A helical minibinder against a DUF7678 domain-containing protein

The target was a DUF7678 domain-containing protein from the Terrabacteria group: MKIDRNAFDARRSNWVSGSHDGYTFEAKVFAEPSMFGIPTPRFEDGGNVSKLVIRDAEGREVYAYDRGPCYGETVPHYADVANEIVAALEAEFCEEA

The starting design was a 72-residue minibinder: SEAADVAAHIHVLREMQRIIRELRALHRGPDAQSAASQRRIRELNAELARYIVETKELARRILPYMGDPENY

Backbone model:
Amino acid sequence: MKIDRNAFDARRSNWVSGSHDGYTFEAKVFAEPSMFGIPTPRFEDGGNVSKLVIRDAEGREVYAYDRGPCYGETVPHYADVANEIVAALEAEFCEEA
Amino acid sequence: SEAADVAAHIHVLREMQRIIRELRALHRGPDAQSAASQRRIRELNAELARYIVETKELARRILPYMGDPENY
């Protein structure tokens, strides 16, 4: 998995981008979980990722979360890819124990 | 009130998570192609679509209370 931190490190936004298994993604990440974040096993009421868009190799938007599910969550393969991305972003950016 | 709106938003998100878990189970189950499973999938997708609209509305009411929306 590849995470591009340029926008985040510049502190212009909480946005990161990257690639995973031929998918690309853009995400809004925070140091703390919130009620708007994607639920995870560690943060069942919401994690540290409040927005996530995943695109396939053709650039098609196959998954979207924006402070709540939008689409793609009901397709098991896209949900699995999203869960893997979110787990990596939780590990990289979340400061909660 | 703000507290009521926050509680409603949390409740709706938990209900959506339950629906999404059931949809995933139906898609992965041995009877996924059956008429009964497909009817249940359609019902759950319709319910989920209504909750998506509701969550967007609740978020719009809550975000002004949360300070800078760029923090969420």

The site lay mostly on target loops. The binder's first helix ran from target Met35 and Phe36, past Asp45 and Pro69, to Thr74, Pro76 and Asp80. Its second helix and tail reached target Phe36, Arg67 and Lys28. All structures and binding effects here were estimated by computation and would need testing by experiment. Each round altered the best design so far, called the parent.

Round 1. Proline was put in place of Glu70, a tail residue that held target Lys28 by a salt bridge and a backbone hydrogen bond. Recognition was predicted to continue essentially unaltered, and the parent stayed. The proline lay against target Phe30 and the backbone of binder Asn71 bonded to target Lys28, which may have offset the losses.

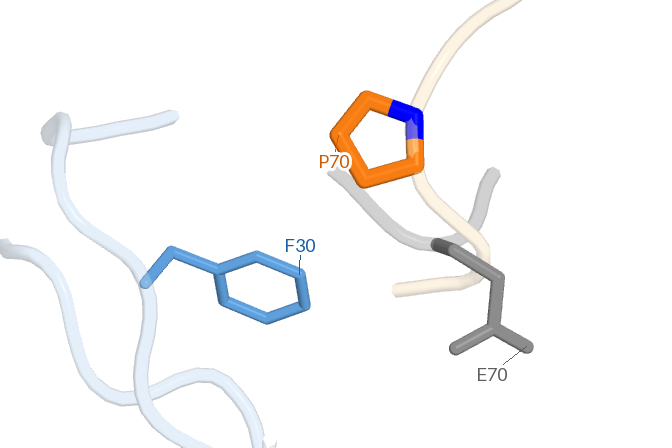
Proline (orange) in place of Glu70 (gray, from the old binder laid onto the new pose), with target Phe30 (blue). The close-ups each come from a single predicted structure, whose polar contacts are dashed; only those that persist from model to model count as bonds in the text.

Round 2. Glutamine was tried in place of Leu63, which rested on target Phe36 and Arg67 from the second helix. For predicted binding the change was neutral, and it was not kept. Glutamine only grazed target Arg67, and the tail lost its backbone bonds to that residue. The contacts did not explain why this cost so little.

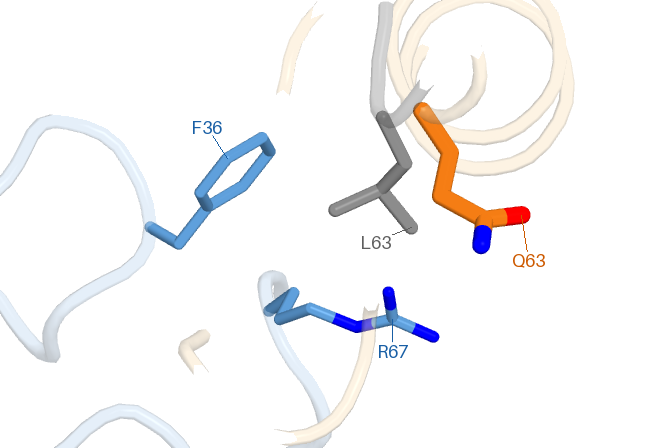
Glutamine in place of Leu63, with target Phe36 and Arg67.

Round 3. The first helix received isoleucine in place of Arg24, which scarcely reached target Glu73 and Ala79. This was a large improvement in computed binding, and the variant became the parent. Isoleucine settled on target Thr74 and Pro76, probably because a compact hydrophobic side chain suited the threonine methyl group and the proline ring. Farther off, the binder gained packing on target Met35, Phe36 and Pro39.

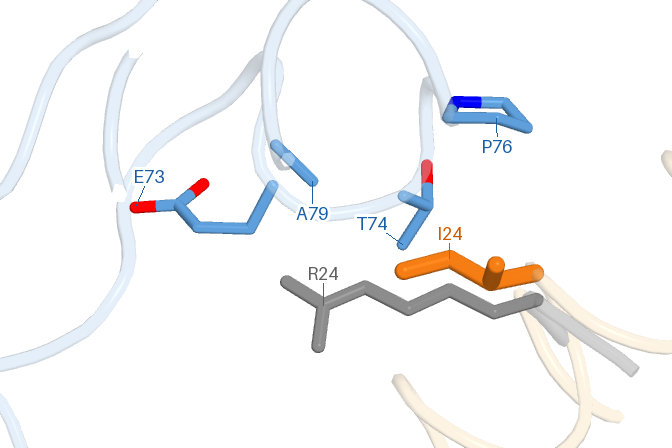
Isoleucine in place of Arg24, with target Glu73, Thr74, Pro76 and Ala79.

Round 4. Asparagine was put in place of Leu63, still seated on target Phe36 and Arg67. Binding was expected to decrease sharply, so leucine remained. Asparagine hardly met target Arg67, and packing elsewhere on target Met35, Pro39 and Pro69 thinned. Since glutamine had been tolerated in the earlier parent, asparagine's shorter reach or poorer fit to a helix was a likelier cause than polarity alone.

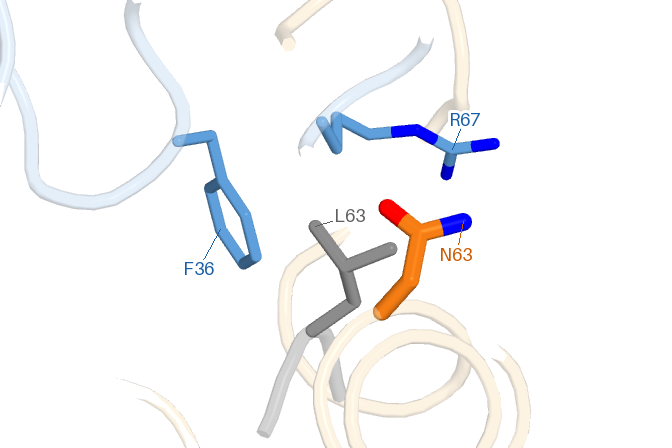
Asparagine in place of Leu63, with target Phe36 and Arg67.

Round 5. This round combined serine in place of Gln17, arginine in place of Thr55 and arginine in place of Glu70. The old residues had, respectively, leaned on target Pro39, brushed Arg67 and Gly68, and paired with Lys28. Modelled binding seemed level with the parent, which was retained. Binder Arg55 bonded to the backbone of target Asp66 and Arg67, perhaps balancing serine's weaker contact and the lost salt bridge.

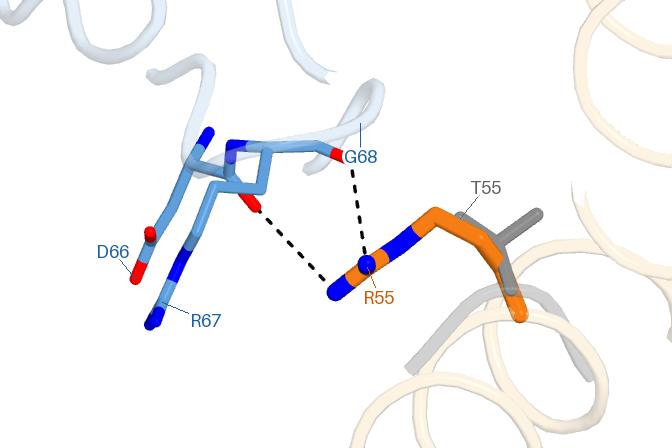
Arginine in place of Thr55, with target Asp66, Arg67 and Gly68.

Round 6. Isoleucine went in place of Val6, phenylalanine in place of Gln17 and serine in place of Asn71. The originals touched target Met35, Pro39 and, faintly, Phe30, in that order. Predicted binding declined, and the set was dropped. Phenylalanine spread over target Pro39, Tyr65 and Pro69, but binder Leu13, Ile52 and Ile62 lost packing. The ring may have displaced its neighbours, though no change was tested alone.

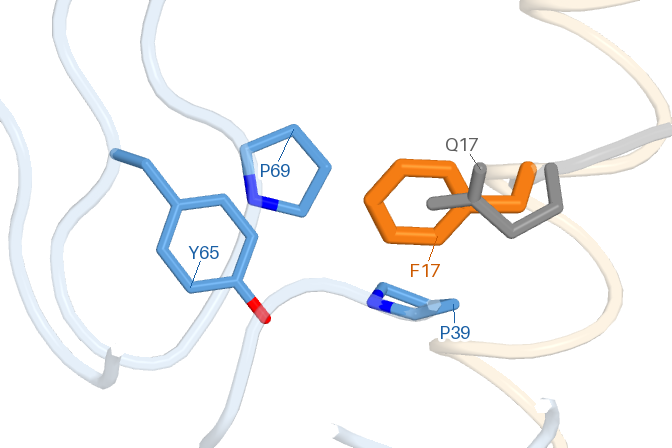
Phenylalanine in place of Gln17, with target Pro39, Tyr65 and Pro69.

Round 7. The second helix received tyrosine in place of Lys56, which hydrogen-bonded to the backbone of target Asp66. Recognition was predicted to deteriorate greatly, and lysine stayed. Tyrosine found no lasting contact, suggesting that a rigid ring could not follow the flexible lysine to the target backbone.

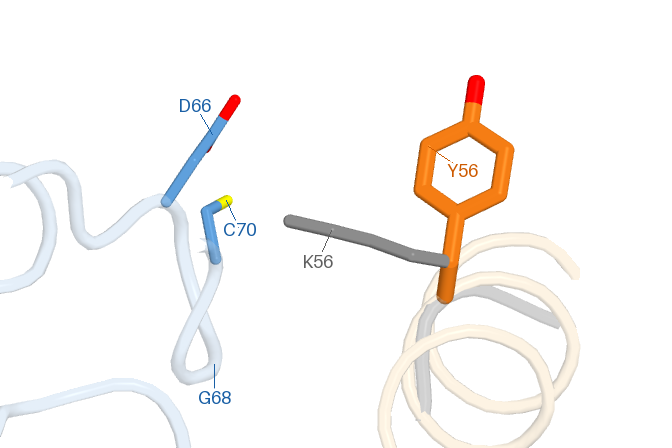
Tyrosine in place of Lys56, with target Asp66, Gly68 and Cys70.

Round 8. Tyrosine was tried in place of Ile24, which covered target Thr74 and Pro76. The change was detrimental to computed binding and was set aside. Tyrosine stayed on target Pro76 and hydrogen-bonded to Asp80 but left Thr74, while binder Ile20 came off target Pro69. The new bond apparently did not repay the lost packing.

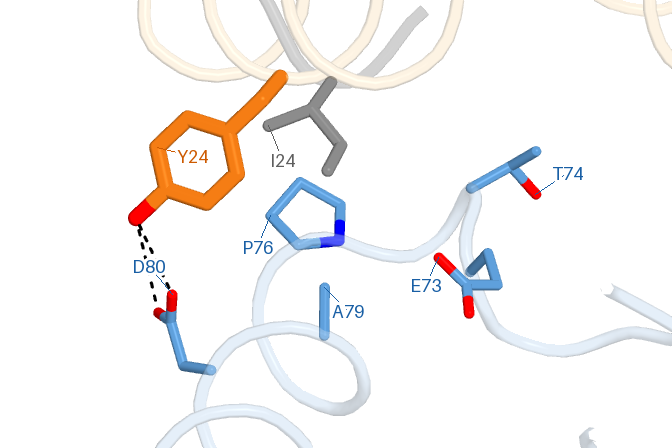
Tyrosine in place of Ile24, with target Glu73, Thr74, Pro76, Ala79 and Asp80.

Round 9. Arginine was put in place of Ile10, a first-helix residue in marginal contact with target Asp45. It was an improvement for predicted binding and passed into the parent. Arginine lay along target Asp45 and formed a salt bridge, probably giving the carboxylate a partner that a hydrocarbon could not provide.

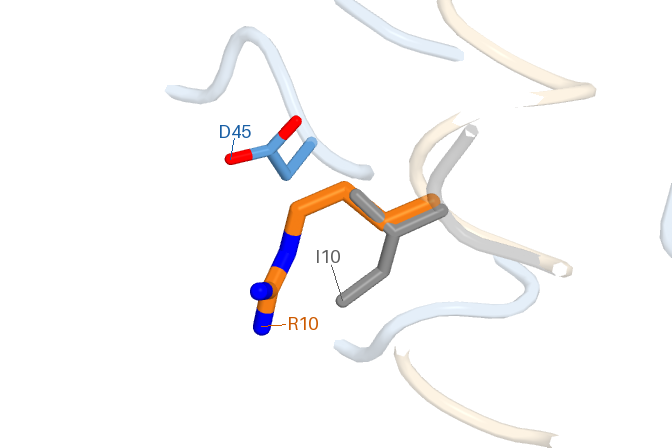
Arginine in place of Ile10, with target Asp45.

Round 10. Glutamine went in place of His27, which sat on target Pro76 late in the first helix. Binding was expected to stay level, and histidine was retained. Glutamine kept that packing and bonded to the backbone of target Thr74, but binder Ile24 lost contact with the same threonine, possibly an even trade.

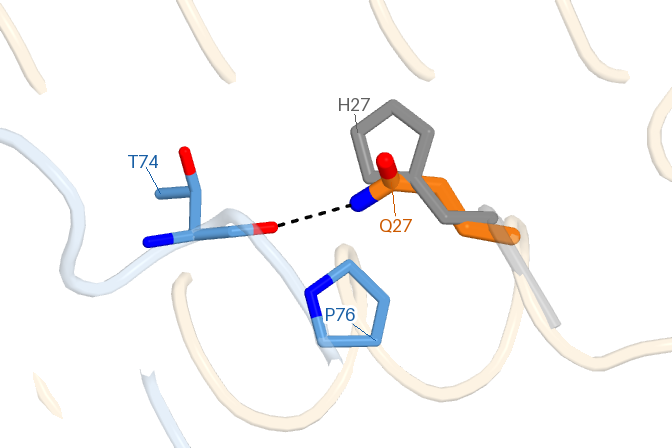
Glutamine in place of His27, with target Thr74 and Pro76.

Round 11. Tyrosine in place of Arg10 came with tyrosine in place of Ile20 and tryptophan in place of Asn71. On the target, the arginine had paired with Asp45, the isoleucine had covered Pro69 and Glu73, and the asparagine had skimmed Phe30. Modelled binding seemed far weaker, and the parent stood. All the rings found packing, but the salt bridge from position 10 vanished, as did the backbone bond from binder Pro69 to target Arg67. The lost charge plausibly contributed, although its share could not be separated.

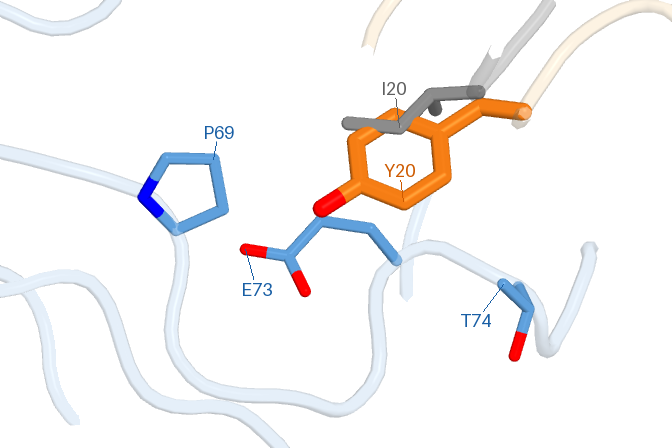
Tyrosine in place of Ile20, with target Pro69, Glu73 and Thr74.

Round 12. The second helix received valine in place of Ala59, which touched target Phe36. Predicted binding held steady, leaving the parent as it was. Valine also reached target Arg67, but binder His9 lost target Phe36 and binder Met66 lost target Met35, so the packing seemed merely redistributed.

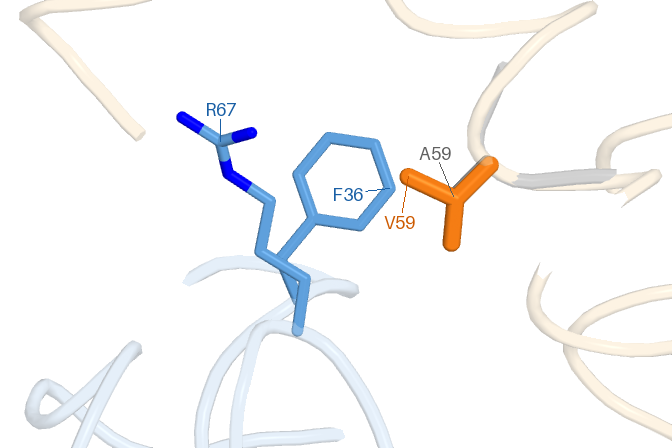
Valine in place of Ala59, with target Phe36 and Arg67.

Round 13. Serine went in place of Leu13, valine in place of Leu23 and valine in place of Ala59, residues that lay on target Pro39, Thr74 and Phe36, respectively. Recognition was predicted to improve, and all three were carried forward. Serine nearly withdrew from target Pro39, while the valines kept the old contacts and Val59 added target Arg67. Binder Gln17 gained a bond to the backbone of target Glu44, and binder Ile20 shifted from target Pro69 to Thr74. Val59 alone had been neutral, so the smaller first-helix residues may have let that helix reseat, but the credit belonged to the set.

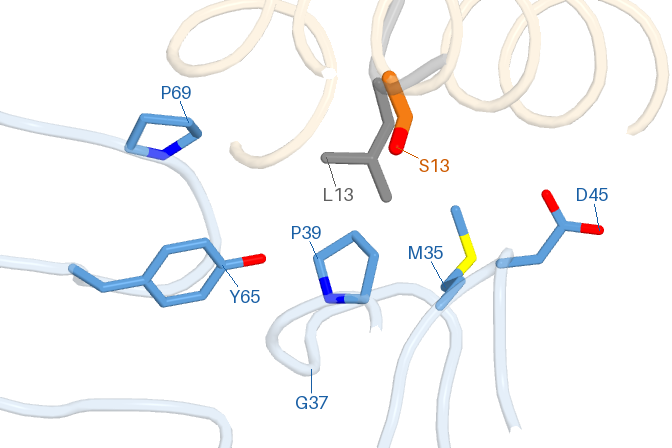
Serine in place of Leu13, with target Met35, Gly37, Pro39, Asp45, Tyr65 and Pro69.

Round 14. This round joined serine in place of Gln17, tyrosine in place of Ile24 and tyrosine in place of Ile52. On the target, the first had engaged Pro39 and Glu44, the second Thr74 and Pro76, and the third Pro69. The combination was detrimental to computed binding and was not kept. The tyrosines bonded to target Asp80 and Glu73, but the backbone bond to target Glu44 and some packing on Thr74 disappeared. This agreed with round 8 without isolating a cause.

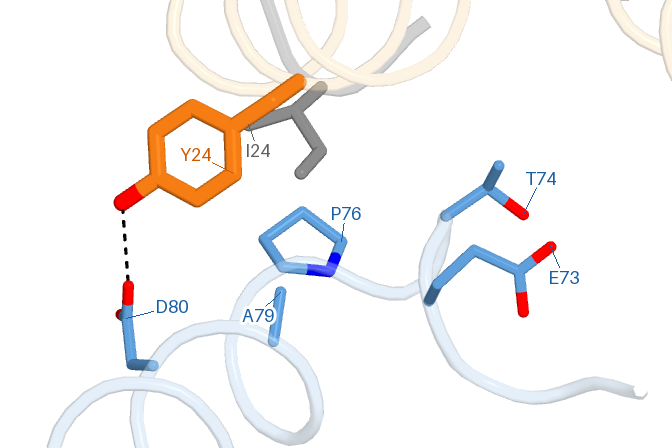
Tyrosine in place of Ile24 in the combined variant, with target Glu73, Thr74, Pro76, Ala79 and Asp80.

Round 15. Isoleucine was tried in place of His27, which rested on target Pro76. It was a neutral change for predicted binding and was not adopted. Isoleucine met the same proline, as glutamine had, suggesting that this contact did not depend on polarity.

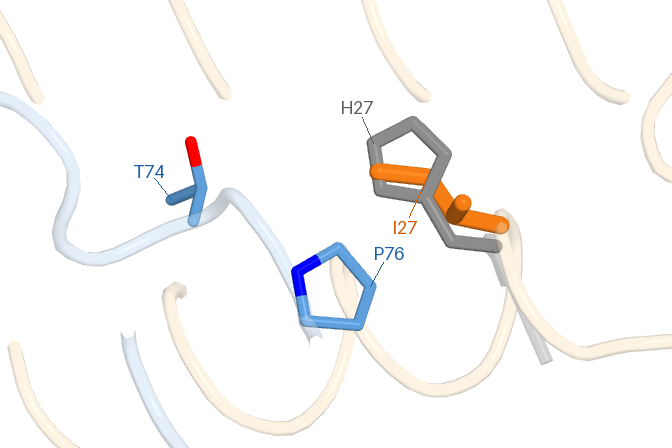
Isoleucine in place of His27, with target Thr74 and Pro76.

Round 16. Leucine went in place of Met66, which leaned on target Phe36 from the second helix. Binding was expected to stay level, and methionine remained. Leucine met the same ring, as now did binder His9, and probably offered an equivalent hydrophobic surface.

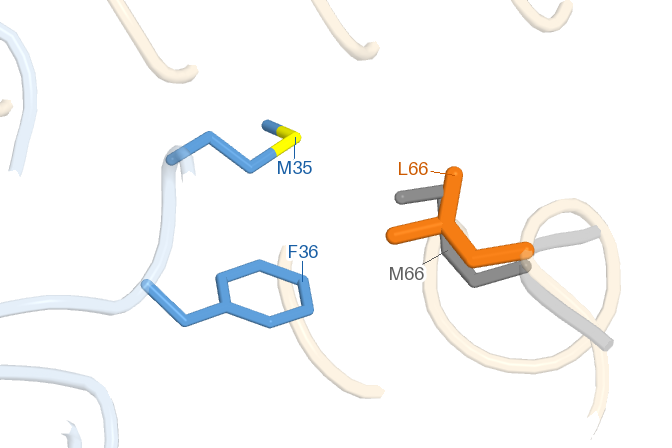
Leucine in place of Met66, with target Met35 and Phe36.

Round 17. Lysine was put in place of Glu70, which by now held target Lys28 only through its backbone. Modelled binding seemed level with the parent, which stayed. The bond survived the charge reversal, presumably because it did not involve the binder side chain.

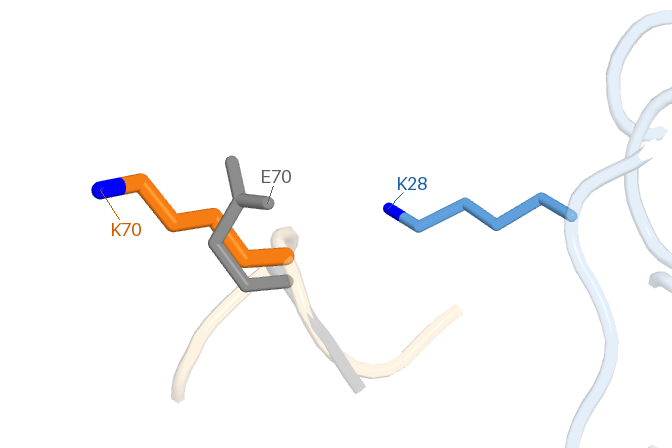
Lysine in place of Glu70, with target Lys28.

Round 18. Glycine in place of Arg14 came with threonine in place of Asn45 and methionine in place of Leu48. The arginine had formed salt bridges with target Glu44 and Asp45, while the asparagine had hydrogen-bonded to target Thr74 and the leucine had just reached it. Predicted binding held steady, and the parent was kept. Glycine and threonine made no stable contact, but methionine settled on target Pro69 and Glu73, which may have compensated.

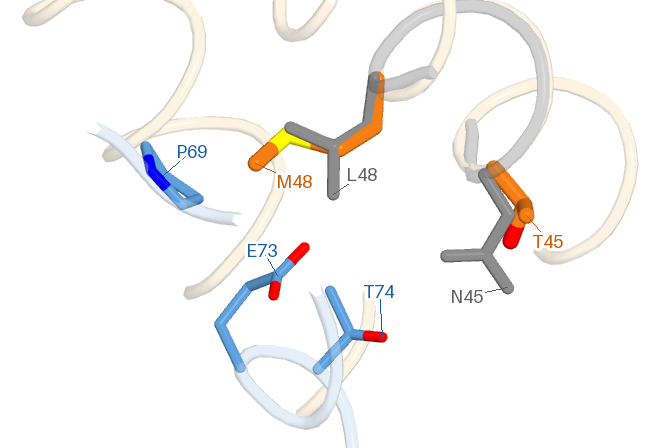
Methionine in place of Leu48 and threonine in place of Asn45, with target Pro69, Glu73 and Thr74.

Round 19. Isoleucine was tried in place of Met66, again on target Phe36. Recognition was predicted to continue much as before, and the change was not kept. Isoleucine preserved the contact as leucine had, implying little preference among these hydrophobic shapes.

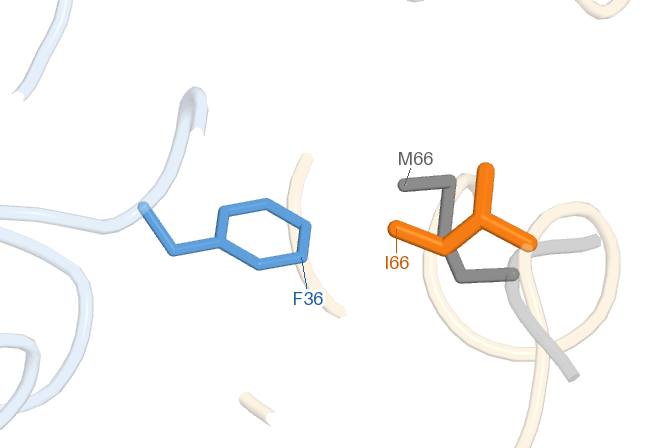
Isoleucine in place of Met66, with target Phe36.

The best design came from round 13 and differed from the start by Arg10, Ser13, Val23, Ile24 and Val59. Its predicted binding was far better than the start's, and its interface was modelled with confidence.

Its sequence was: SEAADVAAHRHVSREMQRIIREVIALHRGPDAQSAASQRRIRELNAELARYIVETKELVRRILPYMGDPENY

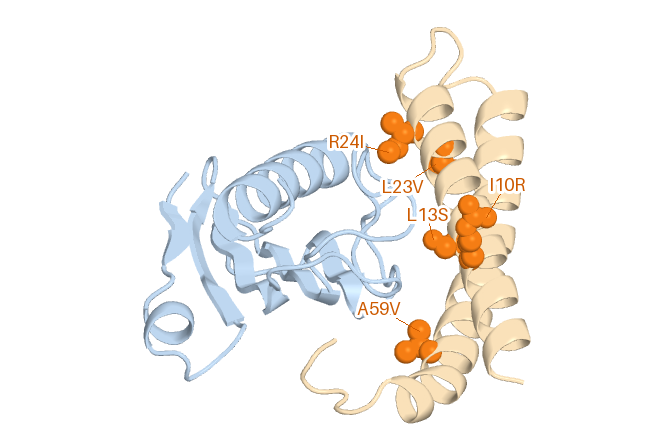
The final complex, with the target pale blue, the binder pale orange and the side chains that differ from the start as orange spheres.

On the binder's first helix, the predictions favored a compact hydrophobic residue at position 24, against target Thr74 and Pro76, and a positive charge at 10, beside target Asp45. They also favored smaller residues at 13 and 23 together with valine at 59, with binder Gln17 and Ile20 holding the middle of the site. Hydrophobic binder residues at 59, 62, 63 and 66 surrounded target Phe36, and the tail attached largely through backbone hydrogen bonds. Binder positions 27 and 70 accepted varied chemistry, and 66 accepted each aliphatic residue tried. The predictions disfavored arginine or tyrosine at 24, asparagine at 63 and tyrosine in place of Lys56. Every variant that introduced phenylalanine, tyrosine or tryptophan was predicted to bind less well, even when the ring made new contacts, although several carried other changes too.